# Antibody mutations against a LysM domain-containing protein

The target was a LysM domain-containing protein from Pseudonocardiaceae.

Target sequence: MAALAAAAISLVYLQASGISGVPDRTTTAHVQVGETLRDVAERSAPGSDPEAVAERISELNGLGGPDAVVRPGQALTVPDGLPAP

Starting Fv, numbered sequentially along its heavy (H:) and light (L:) chains: VH: EVQLQESGPSLVKPSQTLSLTCSVTGDDVSKHAWSWIRKFPGNKLEYMGYISPLGITNYHPSLKSRISITRDTSKNQHYLQLSSVTTEDTATYYCANGSLKYWGEGTLVTVSA VL: DIVLTQSPATLSVTPGDSVSLSCRASQSVIRSLHWYQQKSHESPRLLIKYANRLESGIPSRFSGSGSGTDFTLSINSVETEDFGMYFCQQGLLQIHTFGGGTKLEIK

Backbone model:
Amino acid sequence: MAALAAAAISLVYLQASGISGVPDRTTTAHVQVGETLRDVAERSAPGSDPEAVAERISELNGLGGPDAVVRPGQALTVPDGLPAP
Amino acid sequence: EVQLQESGPSLVKPSQTLSLTCSVTGDDVSKHAWSWIRKFPGNKLEYMGYISPLGITNYHPSLKSRISITRDTSKNQHYLQLSSVTTEDTATYYCANGSLKYWGEGTLVTVSA
Amino acid sequence: DIVLTQSPATLSVTPGDSVSLSCRASQSVIRSLHWYQQKSHESPRLLIKYANRLESGIPSRFSGSGSGTDFTLSINSVETEDFGMYFCQQGLLQIHTFGGGTKLEIK
Repeated sequence: MAALAAAAISLVYLQASGISGVPDRTTTAHVQVGETLRDVAERSAPGSDPEAVAERISELNGLGGPDAVVRPGQALTVPDGLPAP
Repeated sequence: EVQLQESGPSLVKPSQTLSLTCSVTGDDVSKHAWSWIRKFPGNKLEYMGYISPLGITNYHPSLKSRISITRDTSKNQHYLQLSSVTTEDTATYYCANGSLKYWGEGTLVTVSA
Repeated sequence: DIVLTQSPATLSVTPGDSVSLSCRASQSVIRSLHWYQQKSHESPRLLIKYANRLESGIPSRFSGSGSGTDFTLSINSVETEDFGMYFCQQGLLQIHTFGGGTKLEIK
């Protein structure tokens, strides 16, 4: 129990202190109803800073920044920070 | 460093189609969005639209019946076509990347009979 | 459509003066407001993005402030290379718009 708890705490610390940069790999994501660009960023690359991912999504898609208005169903090229299937 | 260069005719007659090429060096056209912007006499800038990395376009509403933005990834180029031009389409045309950080030098297109 | 109104239309100054240029949006653009410089016979040059983030390679005498509808570009101690046109641009909506510009000219 103690060894497993220490390993879990170390993993969380390493993830927090070493949050990955924005992934270079990209994929397609569709904006869901009620989502902001930051919401898309959080689900496409959850291991990265959502503001940085949203800024990268805006650059990839000709949008004007992390606050840019997007529409439900809009197809975006996004950084792919999810594990490979 | 990313560099963009516009090319095409400097004089186009009314009712014809304006066709411009943007040549990109230092980056892969297929990986980014690309935009066209024009500057009218009198220093008025108009964003015309973009093409996404997925090939999806978004155009200024006043232009969308006449505009086409396309790309050729094998030549690392993207293109603007504007049909049915009038003298009011006389402007300097710029290509740019999606974030509008890298701009071409611009090319003046005059529409005149 | 978001209209950006820049003022003044022209600003005449002597090198060494400090100046402020205004951009007002017809509706909130949050922080999606960007500033460009365009000198004669040159392409626009991005100075500041997201209201106050200075672009790499831009001199520190340039700064931006504001959010929502009212934005300011400040130039501390204008240099001779700073004369030219300045534009604001909103990126909140996917079809961007630009202000009418402010001409910074030598007095």

All structures and binding outcomes here were computed predictions, and none was measured.

## Round 1: L:Y50V

L:Y50V was predicted to be very damaging relative to the starting design, which served as the template. This CDR-L2 tyrosine had hydrogen-bonded to target E55 and packed against E55, G65 and P66. The valine variant could not be placed reliably on the target, probably because its short side chain offered neither the hydroxyl nor the ring's broad surface.

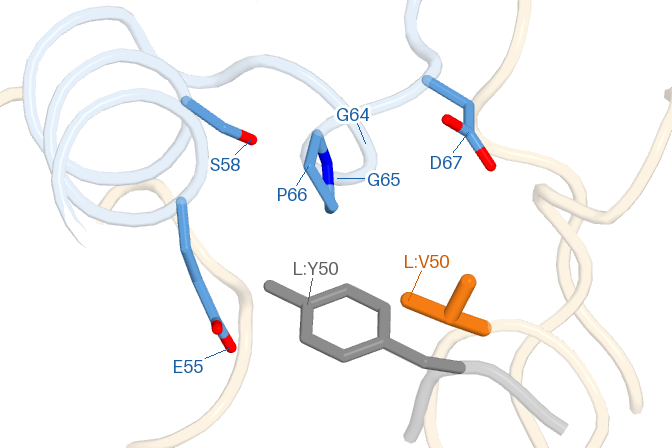
L:Y50V near target E55, G65 and P66, with the old side chain in gray, the new one in orange and target residues in blue. Dashes in these pictures mark polar contacts in a single prediction; the description keeps to bonds found in a majority of the models.

## Round 2: L:R31Y

Predicted affinity fell sharply with L:R31Y. The CDR-L1 arginine had sat close to target R38, a normally unfavorable pairing of positive charges. Yet removing that charge left the binding pose uncertain, a result the contacts did not explain.

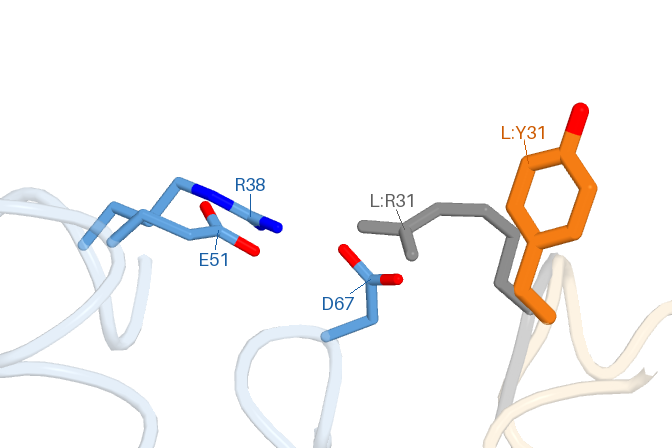
L:R31Y with target R38, E51 and D67.

## Round 3: H:G98T

H:G98T brought a large drop in predicted affinity. The CDR-H3 glycine had only grazed target E59, G62 and L63, and threonine yielded no dependable model of the complex. The site may have needed glycine's small size or its backbone freedom.

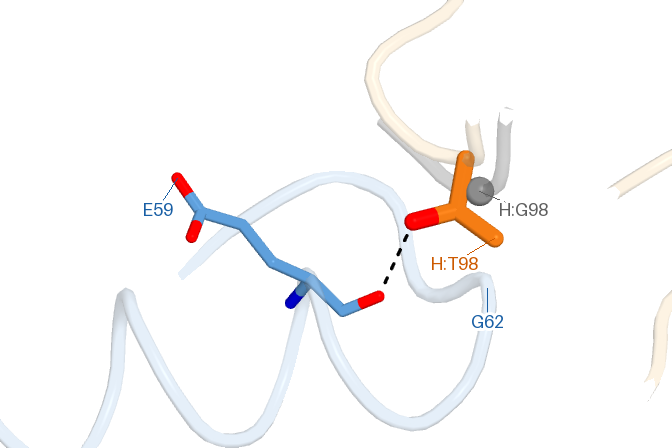
H:G98T beside target E59 and G62.

## Round 4: H:A33Y

H:A33Y was predicted to be severely damaging. The CDR-H1 alanine had made a backbone-to-backbone hydrogen bond with target L60 and rested against N61. With tyrosine, the pose became uncertain. Such a bond holds two main chains close together, which probably left little room for a ring.

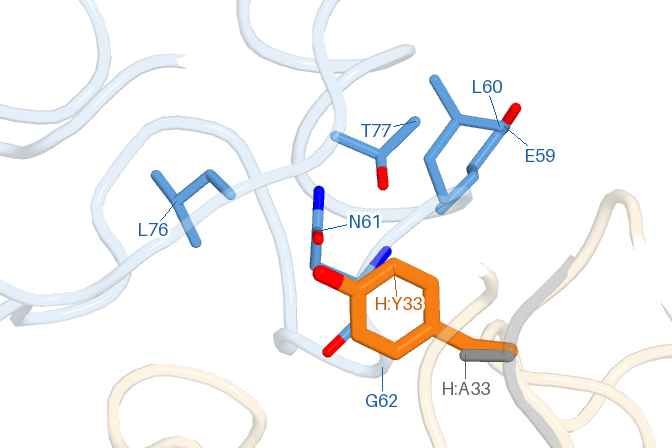
H:A33Y, laid onto the template's pose, near target L60, N61 and G62.

## Round 5: H:A33V

With H:A33V, predicted affinity again fell steeply. Valine added far less bulk than tyrosine, but it too gave no reliable pose. Together, the two variants suggested that the space against target L60 and N61 accommodated little more than alanine's methyl group.

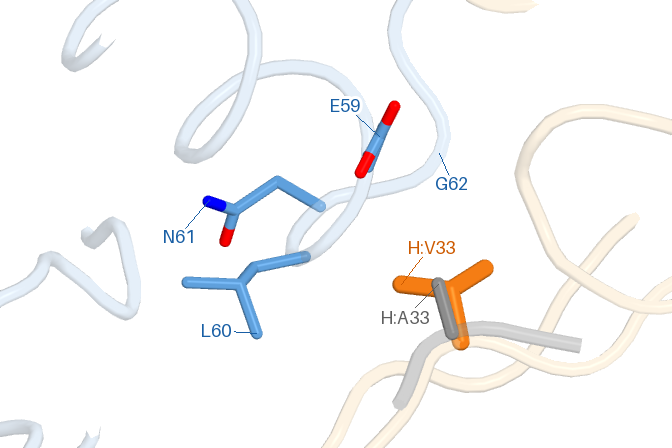
H:A33V with target E59, L60, N61 and G62.

## Round 6: L:R31M

L:R31M was predicted to be highly damaging. The like-charge pairing with target R38 disappeared, and methionine made no consistent target contact in its place. Both an aromatic and a flexible neutral replacement had now fared badly, so arginine seemed to contribute something its contacts did not reveal.

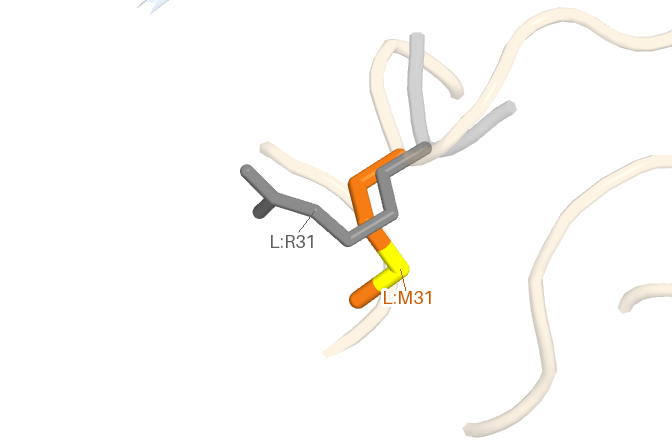
L:R31M, with the template laid onto the new pose and no target residue close enough to be drawn.

## Round 7: L:S32Y

A large fall in predicted affinity followed L:S32Y. The CDR-L1 serine had lightly brushed target G64 and D67, and the tyrosine variant had no trustworthy pose. Sparse contact need not mean free space, and the ring may have crowded this target loop.

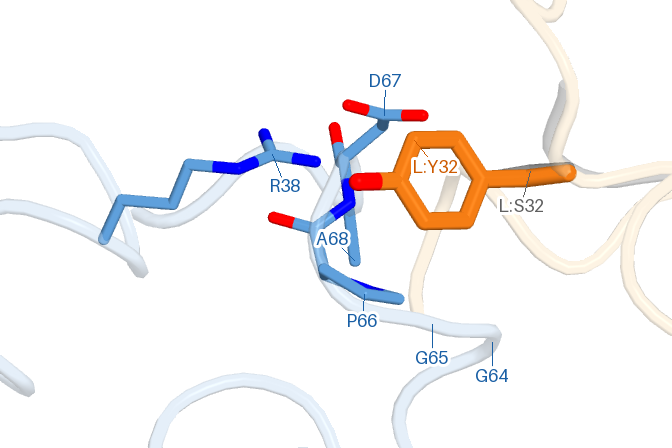
L:S32Y, laid onto the template's pose, near target R38 and the loop from G64 to A68.

## Round 8: H:P53Q

H:P53Q lowered predicted affinity substantially. The CDR-H2 proline had packed against target L60, in a helix, and T77, in a strand. Glutamine left the complex poorly defined, perhaps because it gave up both a compact nonpolar surface and proline's restraint on the binder loop.

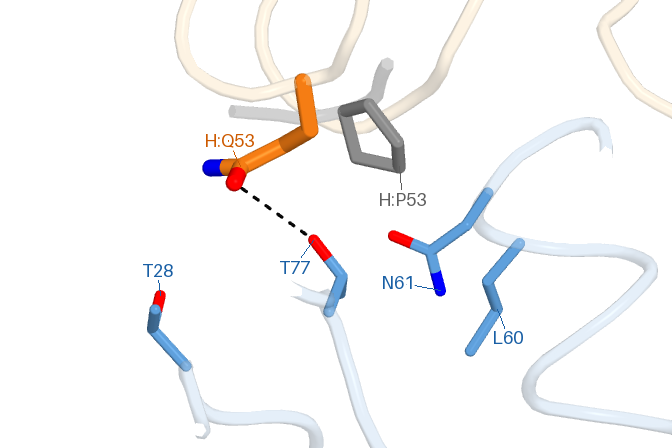
H:P53Q among target T28, L60, N61 and T77.

## Round 9: H:L54F

H:L54F was predicted to be damaging, though less so than the preceding mutations. The CDR-H2 leucine had lain against target A75 and L76. Phenylalanine kept those contacts and also reached T28 and T77, so wider contact did not mean a better design. The flat ring may have fitted this strand surface less comfortably than leucine.

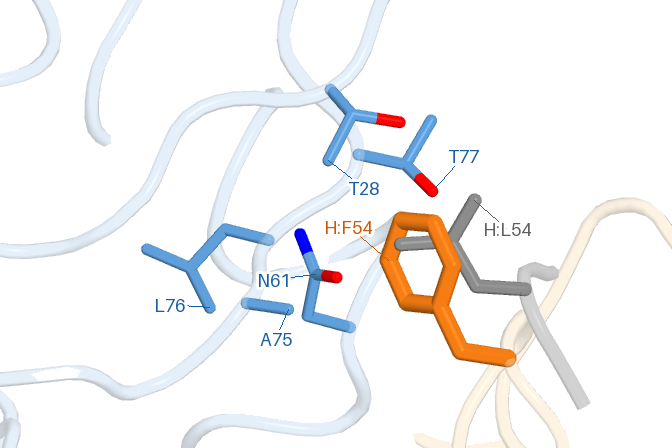
H:L54F against target T28, A75, L76 and T77.

## Round 10: H:G98P

Predicted affinity dropped heavily with H:G98P. Glycine's faint contacts with target E59, G62 and L63 gave way to an uncertain pose. Like threonine, proline adds bulk and restricts the backbone, so either effect could have been responsible.

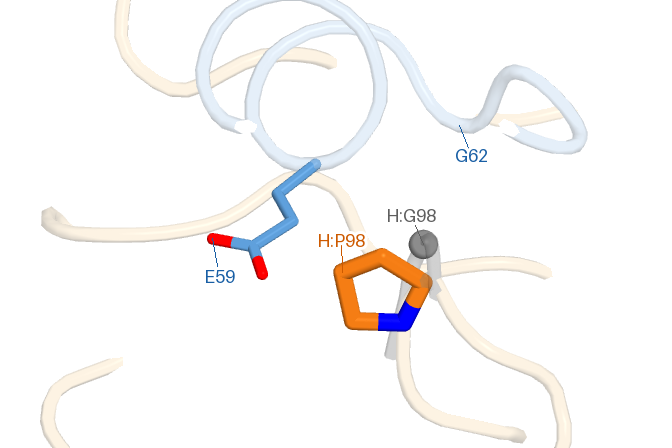
H:G98P next to target E59 and G62.

## Round 11: L:H96F

L:H96F was predicted to be advantageous and became the template. The CDR-L3 histidine had hydrogen-bonded to the backbone of target G62 and packed on L63. Phenylalanine lost that bond but lay against both L63 and G64, suggesting that a wholly nonpolar ring suited this spot.

Nearby, L:Q94 picked up a hydrogen bond to the target G62 backbone. It gave up its packing on L63 and its hydrogen bonds to Q74 and the V69 backbone.

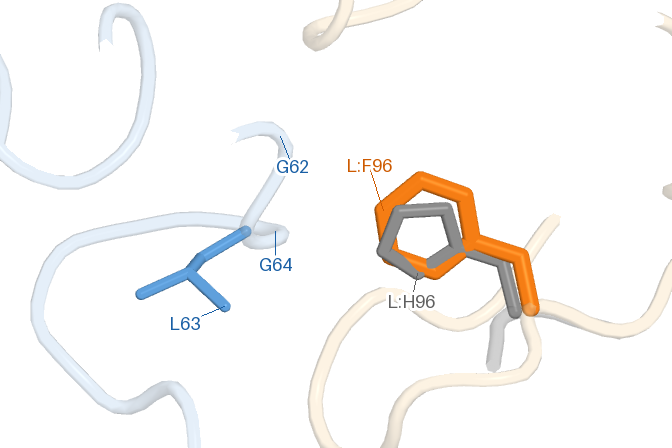
L:H96F beside target G62, L63 and G64.

## Round 12: H:P53H

Against the new template, H:P53H was predicted to be strongly damaging. Proline's packing on target L60 and T77 was replaced by an unresolved pose. As with glutamine, a larger, more polar residue probably fitted poorly there or loosened CDR-H2.

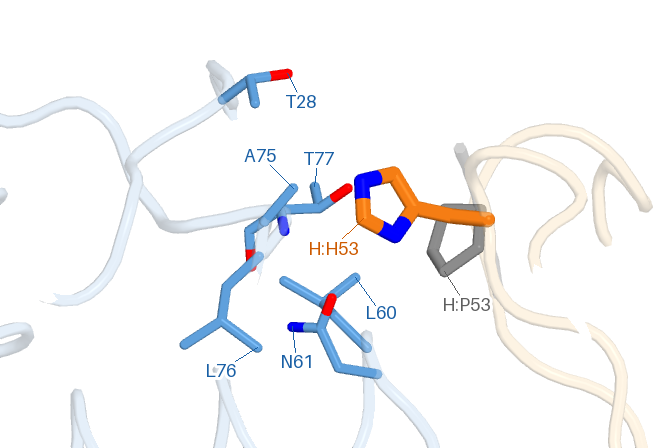
H:P53H near target L60, N61, T77 and their neighbors.

## Round 13: L:F96R

L:F96R sent predicted affinity down sharply. Arginine hydrogen-bonded to the backbones of target G62 and L63 and still packed on L63, but lacked phenylalanine's contact with G64. L:G91 also lost its backbone bond to target G64, while L:Q94 left G62 for its original partners. The new bonds apparently could not offset a charge in a snug site and a weakened hold on G64.

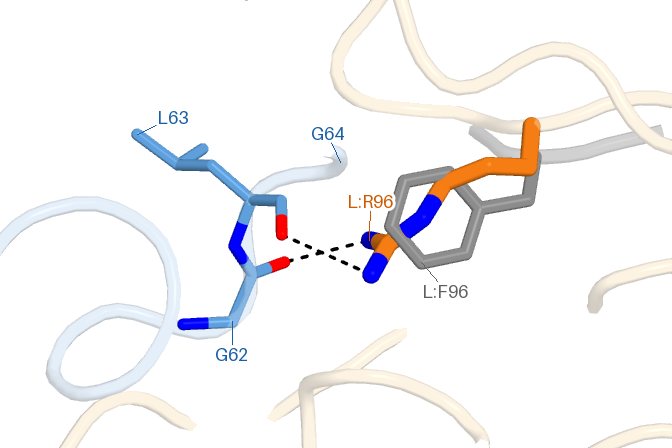
L:F96R with target G62, L63 and G64.

## Round 14: L:F96Y

L:F96Y was also predicted to be very damaging. Tyrosine added only a hydroxyl to the ring that had packed on target L63 and G64, yet no reliable pose emerged. The site seemed to have neither room nor a partner for that group. Phenylalanine, the only fully nonpolar side chain tried here, stayed in the template.

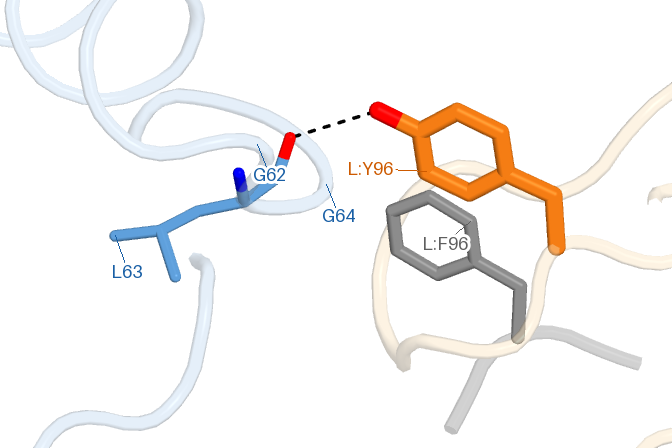
L:F96Y at target G62, L63 and G64.

## Round 15: L:L92Y

Predicted affinity rose with L:L92Y, which joined L:H96F in the template. The CDR-L3 leucine had packed on target D67 and V69 and made a backbone-to-backbone hydrogen bond with V69. Tyrosine retained both interactions with V69 but dropped the D67 contact.

L:L93 lost its own packing on target V69, and L:Q94 switched from G62 back to L63, V69 and Q74. The ring may have covered V69 better, although the contacts alone did not establish why the design improved.

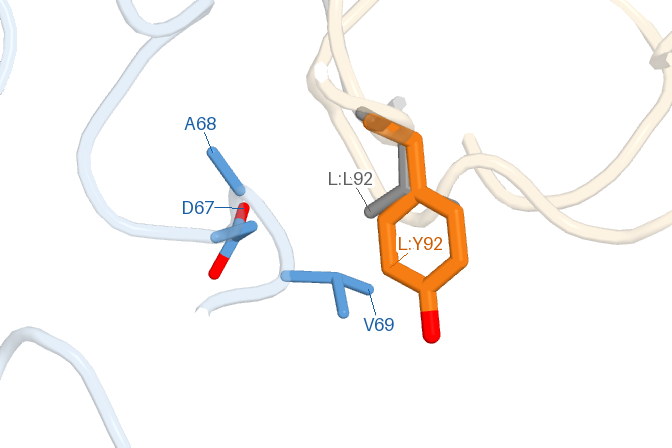
L:L92Y alongside target D67, A68 and V69.

## Round 16: L:R53Y

L:R53Y caused a steep decline in predicted affinity. The CDR-L2 arginine had formed a salt bridge with target E55, whereas tyrosine found no lasting contact. Losing the charge pair was the likeliest cause.

L:L93 regained target V69, and L:Q94 traded L63, V69 and Q74 for G62 again. Each arrangement of L:Q94 had now accompanied both a gain and a loss, making it a poor guide to the outcome.

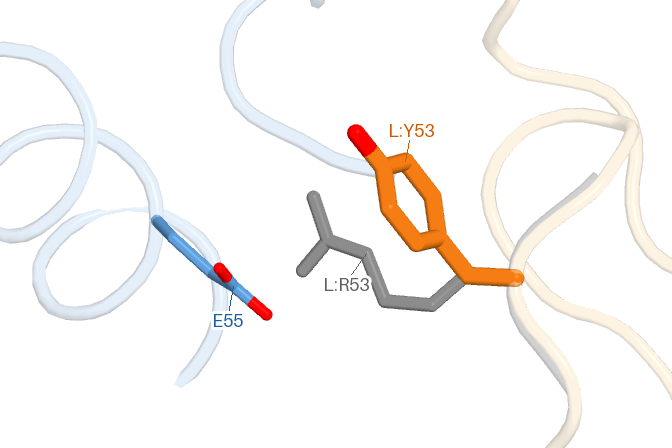
L:R53Y near target E55.

## Round 17: L:G91R

L:G91R was predicted to be severely damaging. The CDR-L3 glycine had shared a backbone hydrogen bond with target G64, and the arginine variant could not be positioned with confidence. Two glycines can approach very closely, and a side chain probably obstructed that approach.

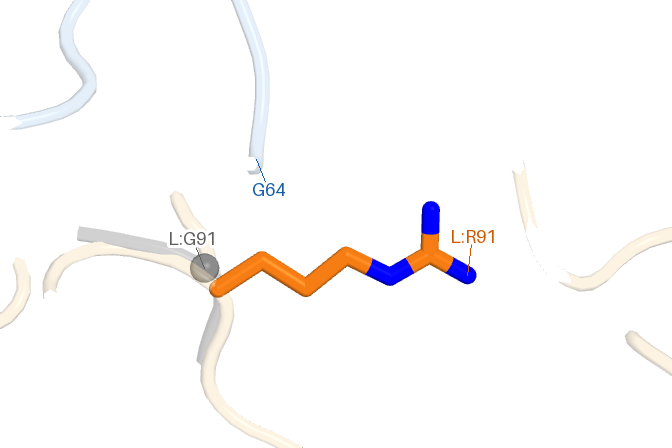
L:G91R beside target G64.

## Round 18: L:G91S

Predicted affinity fell a long way with L:G91S. Even this small side chain left the pose uncertain where glycine had bonded to target G64. Taken with the arginine result, this suggested that the site needed either no side chain or a backbone shape that glycine adopts most easily.

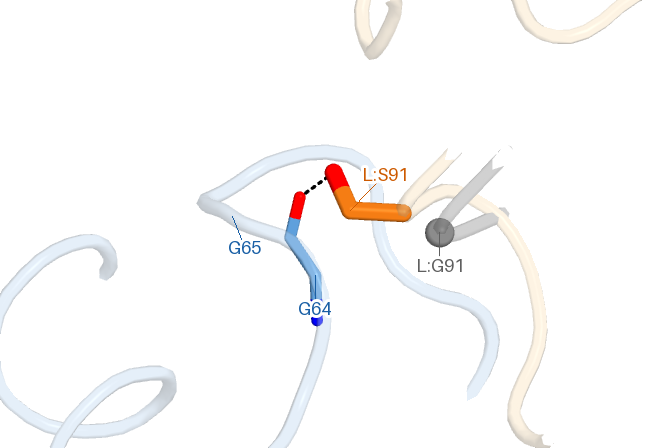
L:G91S with target G64 and G65.

## The resulting design: L:L92Y+L:H96F

The best design was the template from round 15, carrying L:L92Y+L:H96F. Its predicted affinity was far above that of the starting design, and its interface was modeled with confidence.

Its sequence: VH: EVQLQESGPSLVKPSQTLSLTCSVTGDDVSKHAWSWIRKFPGNKLEYMGYISPLGITNYHPSLKSRISITRDTSKNQHYLQLSSVTTEDTATYYCANGSLKYWGEGTLVTVSA VL: DIVLTQSPATLSVTPGDSVSLSCRASQSVIRSLHWYQQKSHESPRLLIKYANRLESGIPSRFSGSGSGTDFTLSINSVETEDFGMYFCQQGYLQIFTFGGGTKLEIK

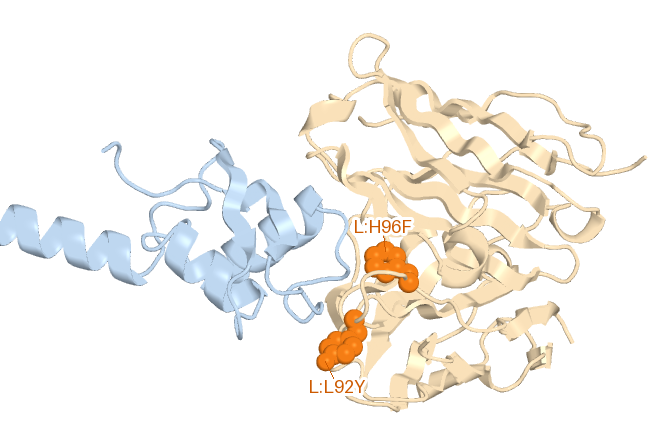
The whole complex, with the target in pale blue, the binder in pale orange and the side chains of L:L92Y+L:H96F as orange spheres.

## What the predictions favored against this target

The predictions favored a close fit along the target backbone from L60 to V69. H:A33 bonded to target L60, L:G91 and L:H34 to G64, and L:Y92 to V69, while L:Q94 reached V69 and Q74. Alanine at H:33, glycine at L:91 and H:98, and serine at L:32 were preferred to every larger replacement tried.

Both gains came from aromatic rings in CDR-L3: nonpolar phenylalanine at L:96 against target L63 and G64, and tyrosine at L:92 against V69. On the heavy chain, compact H:P53 suited target L60, N61 and T77, and aliphatic H:L54 suited A75 and L76.

Target E55 favored positive partners, pairing with L:R53 and the untested framework residue L:K49. Beside them, L:Y50 supplied a ring across target E55, G65 and P66.

The predictions argued against bulk where main chains met, a charge or hydroxyl at L:96, and larger polar residues at H:53. They also disfavored replacing L:R31 merely because it lay near target R38. Extra contacts or hydrogen bonds alone were no assurance of higher predicted affinity.